The target was a bacterial peptidase M15C domain-containing protein.

Target sequence: MPLFNKKNIVRFLTLAASFLIAVTTKATPDNALANLKTAYPDFIKKVSHRYIFWKDGTILPLRITPNGSGPVDNDDDGRVRYEYLFRKMYGNSRDEVEKNLVIIYWMPHVYGKRYPLQVTRINGVDKRLMRVSAALEKLPRTFYKYVKNPQGTYCWRNIAHTYRLSTHSFGTTIDINRKYSDYWQWDLEKTGRKISETAPVKYRNRIPLNIVRIFQQNGFIWGGDWEHYDTMHFEYRPELATA

Starting nanobody, numbered sequentially along the chain: QVQLVESGGGSVQAGGSLRLSCAASGNTSNLRVMGWFRQAPGKEREGVAALRLISGITYYADSVKGRFTVSLDNAKNTVYLQMNSLKPEDTALYYCAARGRGLLFGPLDPGKYPYWGQGTQVTVSA

The two are predicted to dock like this:
């Protein structure tokens, strides 16, 4: 008689539902897996729900959740990166990355050789950025102030106080004109507030969205979409720029 | 504390159109992505369309590309789904969802969204 009372049945169903929910939250949609392979066809053979299989035979784990304690996604629209992916493709050292860099000229029909940029040729990032440059030259001149005076694409450095590399270490990013850009920490600095990942964020953006769309059509994501935003920052991430 | 309220569902014949609305209220200033999802009887919930609220970048399931359009009215905190050339297989309960943090590999993954509306029914008859 006590094995199947209403109380025991409810507890059993609750435990079964909790277990079922935990199992289903680990699934990665097939279109996201296809996006990764489509984005990097020269490197990636296939992707499963747990692993990236490289054409060179290497197998790397697919990391969807942060280290350790629970199902928390803190990638902040791609601001947090799977660094091993970039090291495999773009180079695992300064010397390896630098071998793959080429010089392009930013908006050369407007500025000539004034803005030389170092960009990786790997995955055709150089060609993609040149397409962005050409499309920006076709905009009305009133837009040029936002994109002139770029802050370079390559700098081998760690993120401050870490051993993690900046995305500028791979030649895959560009910062456009800082004068008309906004960064989430600047309001905190002006008001003397502590900078932390949990600090309240006051959003500001001055970059025209037609400029942003030109970048996205060429496989770049925009730091202005991040919670911890950086509106000058564009980064080649074709796996995130399409559905 | 985000509340999402869908509206605009109904019944139409194949080839018809509907426009769904999702009004967001509460603490919406930290939202970054809103999406439309659907669940047909006996099937799992699937992503239909999503929109990044700041840049306007859109994402669509292959099954709806060219027929559906997602858009945002910032002044009303409202996201729309314009559904054209509707087919019987579009029949489902349609949900609005929202999130604050970024998505890696899956803006159309329902498991990535903490905030959900109650749903609005769309029925497409042959």
């Amino acid at each position: 008689m006590p094995l199947f009372n209403k109380k025991n049945i409810v507890r059993f169903l609750t435990l079964a539902a909790s277990f079922l929910i935990a199992v289903t939250t680990k699934a990665t949609p097939d279109n996201a897996l296809a996006n990764l392979k489509t984005a990097y066809p020269d490197f990636i053979k296939k992707v499963s729900h747990r692993y990236i299989f490289w054409k060179d035979g290497t197998i790397l784990p697919l990391r969807i959740t942060p280290n350790g304690s629970g199902p928390v996604d803190n990638d902040d629209d791609g601001r947090v990166r799977y660094e091993y992916l970039f090291r495999k493709m773009y180079g695992n050292s300064r010397d390896e990355v630098e071998k793959n860099l080429v010089i392009i000229y930013w908006m050369p029909h407007v500025y000539g050789k004034r803005y030389p940029l170092q960009v990786t040729r790997i995955n055709g990032v150089d060609k993609r950025l040149m397409r962005v440059s050409a499309a920006l030259e076709k905009l009305p001149r009133t837009f040029y102030k936002y994109v002139k005076n770029p802050q370079g694409t390559y700098c081998w450095r760690n993120i401050a106080h870490t051993y993690r590399l900046s995305t500028h270490s791979f030649g895959t990013t560009i910062d456009i004109n800082r004068k008309y850009s906004d960064y989430w920490q600047w309001d905190l600095e002006k008001t003397g507030r502590k900078i932390s990942e949990t600090a309240p964020v006051k959003y500001r953006n001055r970059i025209p969205l037609n400029i942003v769309r030109i970048f996205q059509q060429n496989g770049f994501i925009w730091g202005g979409d991040w919670e911890h935003y950086d509106t000058m920052h564009f980064e080649y991430r074709p796996e995130l720029a399409t559905a | 504390q985000v509340q999402l309220v869908e509206s605009g569902g109904g019944s139409v014949q194949a080839g018809g159109s509907l426009r769904l609305s999702c009004a967001a209220s509460g603490n919406t200033s930290n939202l970054r992505v809103m999406g439309w999802f659907r669940q047909a009887p006996g099937k799992e919930r699937e992503g239909v369309a999503a929109l990044r609220l700041i840049s306007g970048i859109t994402y669509y399931a292959d099954s709806v590309k060219g027929r559906f359009t997602v858009s945002l009215d910032n002044a009303k905190n409202t996201v729309y789904l314009q559904m054209n050339s509707l087919k019987p297989e579009d029949t489902a309960l349609y949900y609005c969802a929202a999130r604050g943090r970024g998505l890696l590999f899956g803006p159309l993954d329902p498991g990535k969204y903490p905030y959900w509306g109650q749903g609005t029914q769309v029925t497409v008859s042959a």

Every structure and outcome described here came from computational prediction, and none was measured in the laboratory.

The first trial changed the binder's arginine 32 to valine in CDR1, where the arginine grazed the target's Asp225, Trp226 and Glu227. Against the starting design, the initial baseline, the variant was at a disadvantage in predicted binding. It could not be placed reliably on the target. A long, positive side chain probably suited this acidic patch better than a short hydrocarbon.

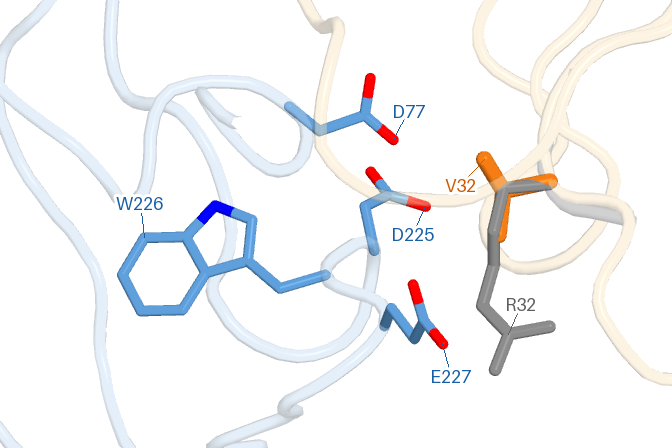
Arginine 32 to valine near the target's Asp225, Trp226 and Glu227, with the old side chain gray, the new one orange and target residues blue. These views use one predicted model apiece and draw its polar contacts as dashes; a bond that most other predictions lack is treated as absent in the text.

The second trial changed serine 55 to phenylalanine in CDR2. The serine rested against the target's Trp222 and hydrogen-bonded to Asp225 through both side chain and backbone. Predicted affinity decreased relative to the baseline, and no dependable pose emerged. The ring removed a hydroxyl and may have been too bulky for the site.

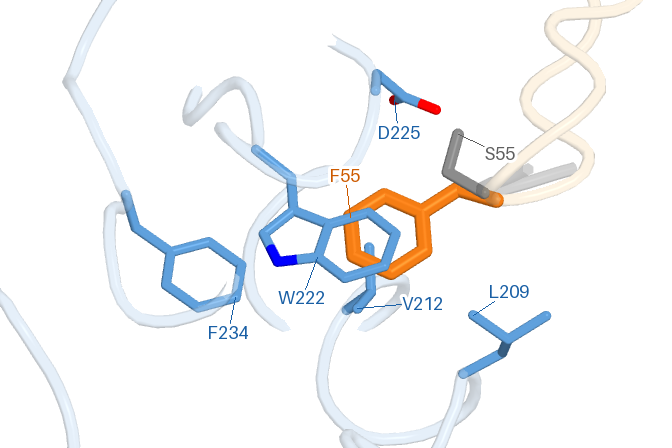
Serine 55 to phenylalanine near the target's Trp222 and Asp225.

The third trial combined arginine 32 to leucine with arginine 101 to lysine in CDR3, where Arg101 brushed the target's Asp77 and Glu227. Modelled binding went down, and the binder's placement was uncertain. Neither substitution was isolated, although a second hydrophobic replacement at position 32 reinforced the case for arginine there.

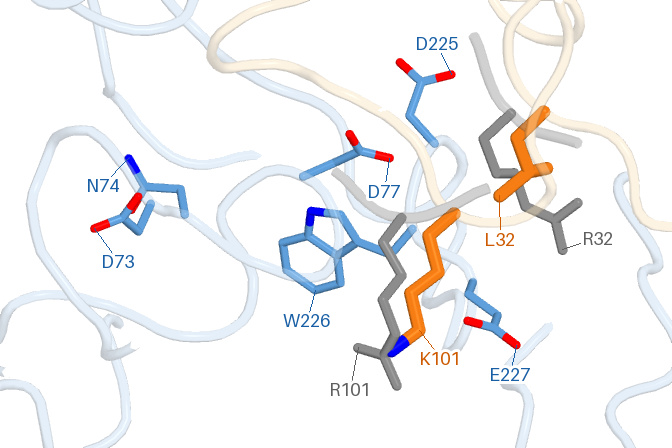
Arginine 32 to leucine and arginine 101 to lysine near the target's Asp77, Trp226 and Glu227.

The fourth trial changed phenylalanine 105 to tyrosine and lysine 112 to leucine, both in CDR3. Phe105 lay against the target's Ala32 and Glu239, while Lys112 had no lasting contact. The variant was expected to bind less well than the baseline. Without a trustworthy pose, the contacts could not show which substitution was responsible.

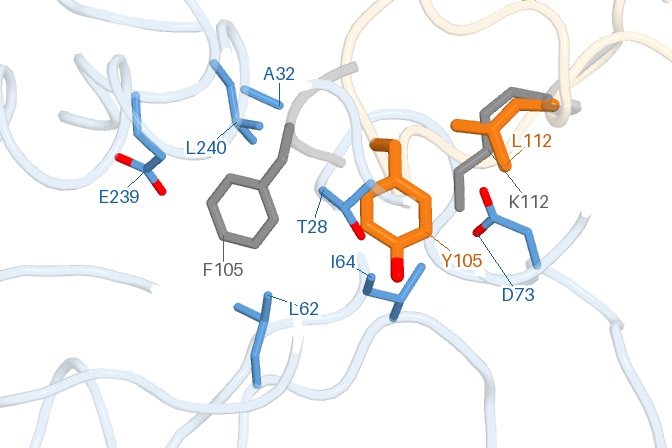
Phenylalanine 105 to tyrosine and lysine 112 to leucine, with the target's Ala32, Glu239 and Leu240.

The fifth trial paired phenylalanine 105 to tyrosine with leucine 103 to glycine. Leu103 only skimmed the target's Asp75 and Asp77. Predicted binding favored the variant, which became the baseline. In a shifted pose, Tyr105 hydrogen-bonded to the target's Arg237 and leaned on Leu240, Gly103 made no persistent contact, and the binder's Arg52 gained a salt bridge to Asp225. Removing a hydrophobic group from acidic surroundings may have helped, as may the added hydroxyl. Tyrosine had now appeared in both a loss and a gain, so its effect could not be separated from that of the accompanying substitution.

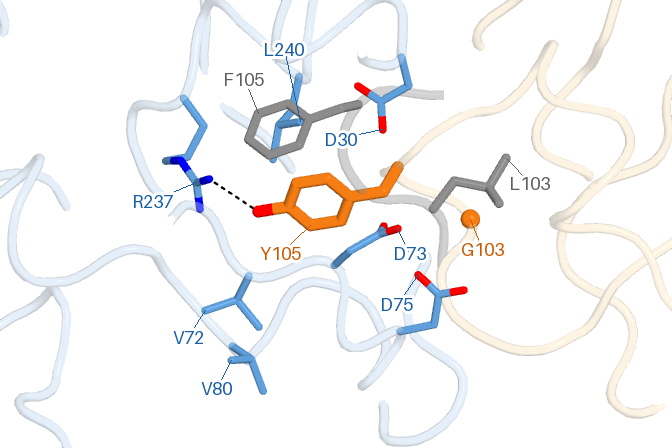
Leucine 103 to glycine and phenylalanine 105 to tyrosine, with the target's Asp75, Arg237 and Leu240.

The sixth trial changed arginine 52 to isoleucine in CDR2 and aspartate 109 to tryptophan in CDR3. Besides its salt bridge, Arg52 hydrogen-bonded to the backbone of the target's Leu240, whereas Asp109 just reached Thr25. Predicted affinity decreased sharply, and no reliable pose remained. Isoleucine could supply neither of the arginine's polar interactions, but the large tryptophan may also have contributed.

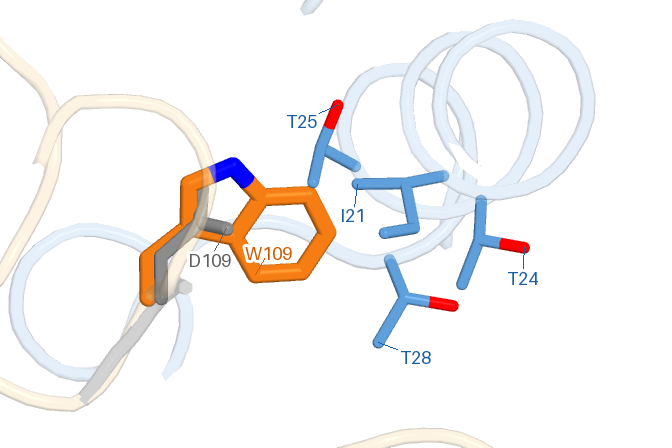
Aspartate 109 to tryptophan near the target's Thr24, Thr25 and Thr28.

The seventh trial changed isoleucine 54 to methionine and isoleucine 57 to leucine in CDR2. Ile54 sat against the target's Tyr203 and Trp222, and Ile57 against Gln216. Modelled binding rose greatly, and both substitutions were carried forward. Met54 kept only the Tyr203 contact, while Leu57 touched Gln216 and Ala241. Elsewhere on the binder, Tyr59 regained a hydrogen bond to the Leu240 backbone, the Arg101 backbone bonded to Glu227, and Tyr105 met Ala32, although Arg52 lost its salt bridge. Hydrophobic side chains without isoleucine's branch near the backbone may have let the loop settle better.

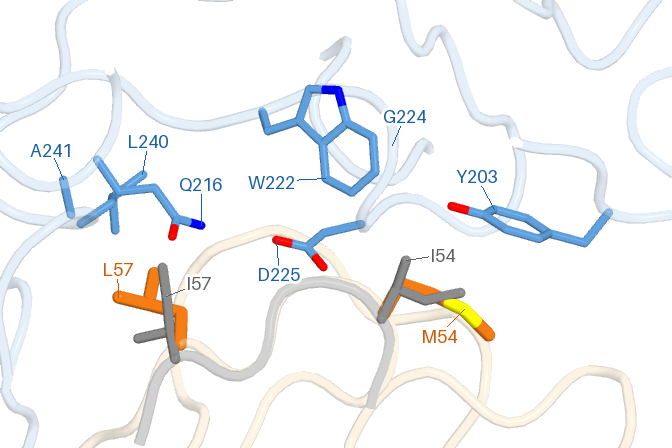
Isoleucine 54 to methionine and isoleucine 57 to leucine, with the target's Tyr203, Gln216, Trp222 and Ala241.

The eighth trial changed glycine 103 to arginine and glycine 106 to leucine in CDR3. Gly103 lightly touched the target's Asp73, Asp75 and Asp77, and Gly106 its Asp30. Binding was expected to fall below the baseline. Arg103 merely brushed Asp75, while Leu106 contacted Asn31, Ala32 and Thr242. As the pose shifted, the binder's Arg32 and Arg52 gained salt bridges, but hydrogen bonds from Arg32 to Trp226 and from Ser55 to Gln216 disappeared. The added side chains apparently displaced a better arrangement.

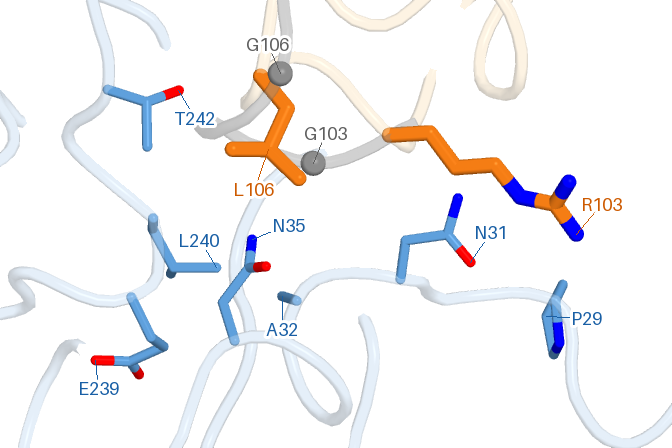
Glycine 103 to arginine and glycine 106 to leucine, with the target's Asn31, Ala32 and Thr242.

The ninth trial changed aspartate 109 to serine, at a position marginally in contact with the target's Asn67 and Ser69. The predicted advantage lay with the baseline. Ser109 made no stable contact, and the binder adopted a different pose. Such faint contacts did not explain the loss.

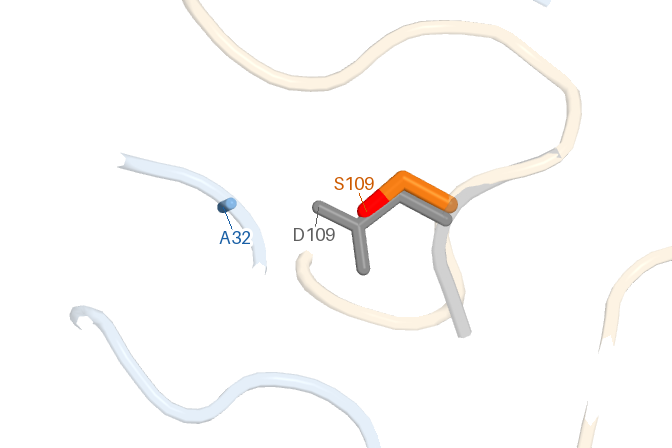
Aspartate 109 to serine, with the target's Ala32.

The tenth trial changed glycine 102 to arginine and glycine 103 to leucine, where both glycines skirted the target's Asp75 and Asp77. Predicted affinity decreased steeply. In a different pose, Arg102 only grazed Asp75 and Leu103 found no regular partner. Positive charge was evidently not enough beside these aspartates, perhaps because this stretch of CDR3 needed glycine's small size and flexibility.

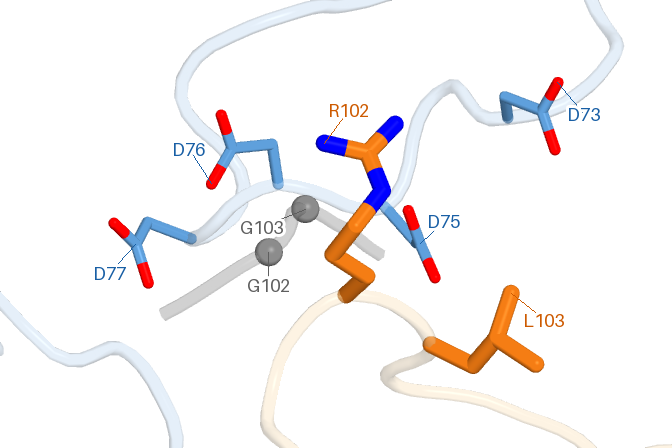
Glycine 102 to arginine and glycine 103 to leucine near the target's Asp73, Asp75, Asp76 and Asp77.

The eleventh trial changed leucine 104 to glycine in CDR3. The leucine contacted the target's Gly78, Ile221, Trp226 and Leu240, and its backbone hydrogen-bonded to Asp73. Modelled binding went up, making this variant the baseline. Gly104 bonded backbone to backbone with Asp73 and also bonded to Asn74. The binder's Arg52 and Arg101 gained salt bridges to Asp77 and Asp75, respectively, while Arg32 lost some contact with Trp226 and Glu227, and Arg101 lost its backbone bond to Glu227. Removing the side chain probably let CDR3 fit the acidic loop more closely, outweighing the lost hydrophobic contacts.

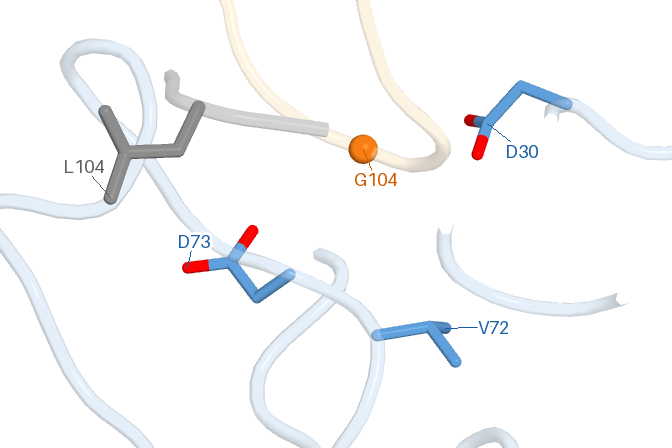
Leucine 104 to glycine, with the target's Asp30, Val72 and Asp73.

The twelfth trial changed threonine 58 to proline in CDR2 and proline 114 to alanine in CDR3. Thr58 brushed the target's Ala243, and Pro114 had no sustained contact. Binding was expected to stay about level, and the baseline was kept. Pro58 grazed Thr242 and Ala243 while Ala114 remained unengaged, suggesting that both positions were peripheral.

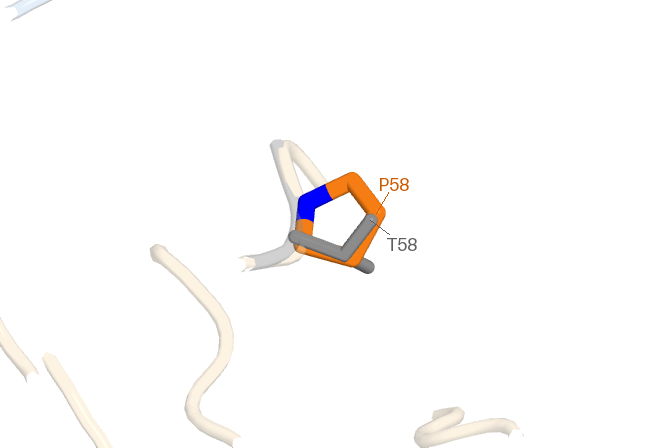
Threonine 58 to proline, with no target residue close enough to be drawn.

The thirteenth trial tested aspartate 109 to serine on the newer baseline, where the aspartate had no steady partner on the target. The baseline held a large advantage in predicted binding. Serine likewise made no lasting contact, yet the pose shifted. Contacts again offered no explanation; Asp109 may have supported the shape of CDR3.

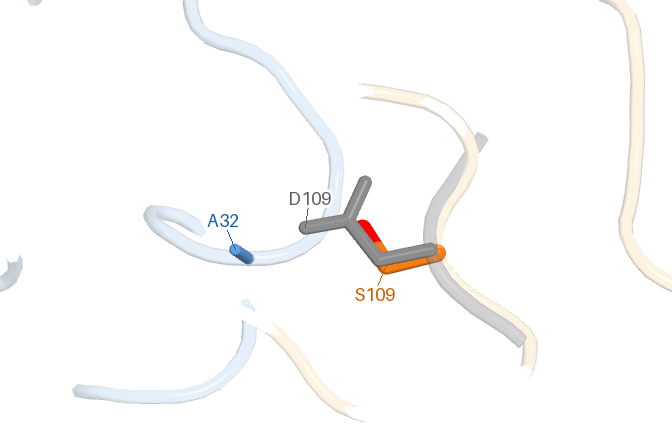
Aspartate 109 to serine, shown with the target's Ala32.

The fourteenth trial combined asparagine 30 to serine in CDR1 with threonine 58 to proline. The original residues lightly touched the target's Val201 and Ala243, respectively. Predicted affinity was roughly maintained, and neither substitution was adopted. Ser30 lost its faint contact and Pro58 kept one, consistent with minor roles for both.

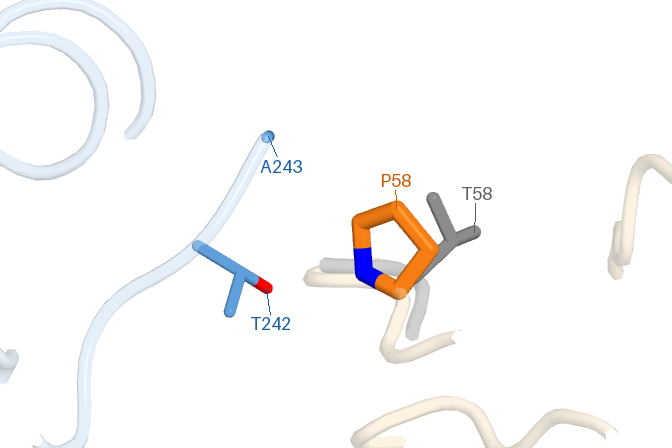
Threonine 58 to proline beside the target's Thr242 and Ala243.

The fifteenth trial changed tyrosine 59 to tryptophan in CDR2 and glycine 106 to aspartate. Tyr59 hydrogen-bonded to the backbone of the target's Leu240 and rested on Thr242 and Ala243, while Gly106 skimmed Asp30. Modelled binding dropped markedly. In a shifted pose, Trp59 only brushed Thr242, Asp106 grazed Pro29 and Asn31, and the binder's Gly102 lost a backbone bond to Asp77. Either the missing tyrosine hydroxyl or the side chain added at position 106 could have been responsible.

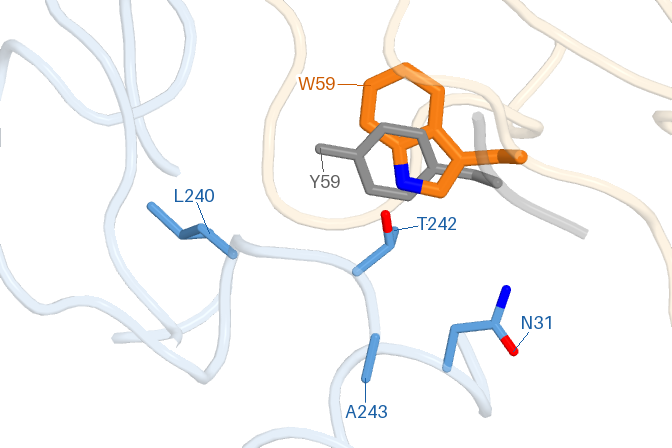
Tyrosine 59 to tryptophan, with the target's Leu240, Thr242 and Ala243.

The sixteenth trial changed serine 55 to asparagine and glycine 104 to serine. Ser55 hydrogen-bonded to the target's Gln216 and Asp225 beside Trp222, and Gly104 to Asp73 and Asn74. Binding was expected to fall far below the baseline, and no credible pose was found. Both substitutions enlarged a residue at a site where a larger one had already fared worse, so crowding at either was plausible.

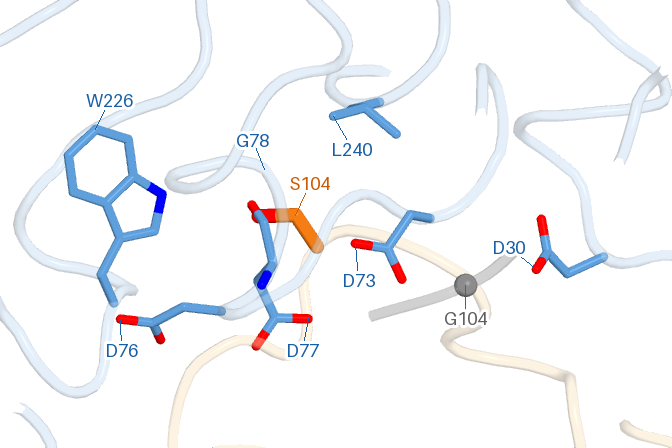
Glycine 104 to serine near the target's Asp73, Asp76, Asp77 and Trp226.

The best design was therefore that of the eleventh trial, carrying Met54, Leu57, Gly103, Gly104 and Tyr105. It was predicted to bind far better than the starting nanobody, with a confidently modelled interface.

Final sequence: QVQLVESGGGSVQAGGSLRLSCAASGNTSNLRVMGWFRQAPGKEREGVAALRLMSGLTYYADSVKGRFTVSLDNAKNTVYLQMNSLKPEDTALYYCAARGRGGGYGPLDPGKYPYWGQGTQVTVSA

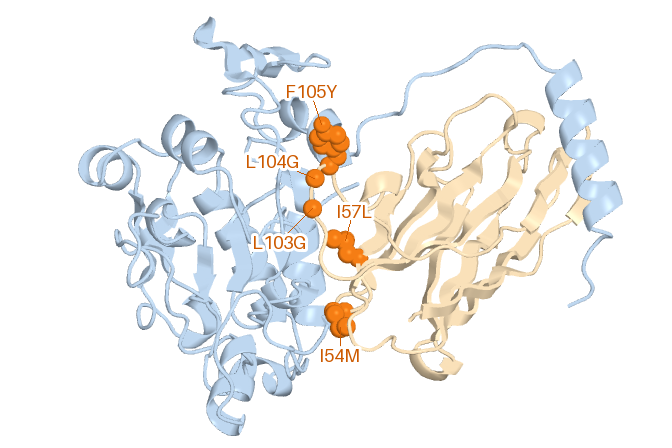
The final complex, with the target pale blue, the binder pale orange and side chains that differ from the start as orange spheres.

Overall, the predictions favored a binder that met the target's acidic loop, Asp73 to Asp77, with exposed backbone and well-placed arginines. Glycines at binder positions 102 to 104 suited that loop, with Gly102 and Gly104 supplying backbone hydrogen bonds. Arg52 and Arg99 formed salt bridges with the target's Asp77, and Arg101 with Asp75 and Glu197, despite the nearby like charge of the target's Arg79. The binder's Arg32 bonded to the backbone of Trp226, and its Tyr105 lay against Pro29, Asp30 and Val72 while bonding to Arg63.

In CDR2, the predictions favored a small hydroxyl residue at position 55 for the target's Gln216, Trp222 and Asp225, methionine and leucine at 54 and 57 against Tyr203 and Gln216, and tyrosine at 59 for the Leu240 backbone. Positions 30, 58 and 114 appeared tolerant. The changes to avoid, with the caveat that many were tested only in pairs, were hydrophobic replacements for Arg32 or Arg52, larger residues at 55 or 59, side chains at 102 to 104 or 106, and loss of Asp109, which mattered despite hardly touching the target.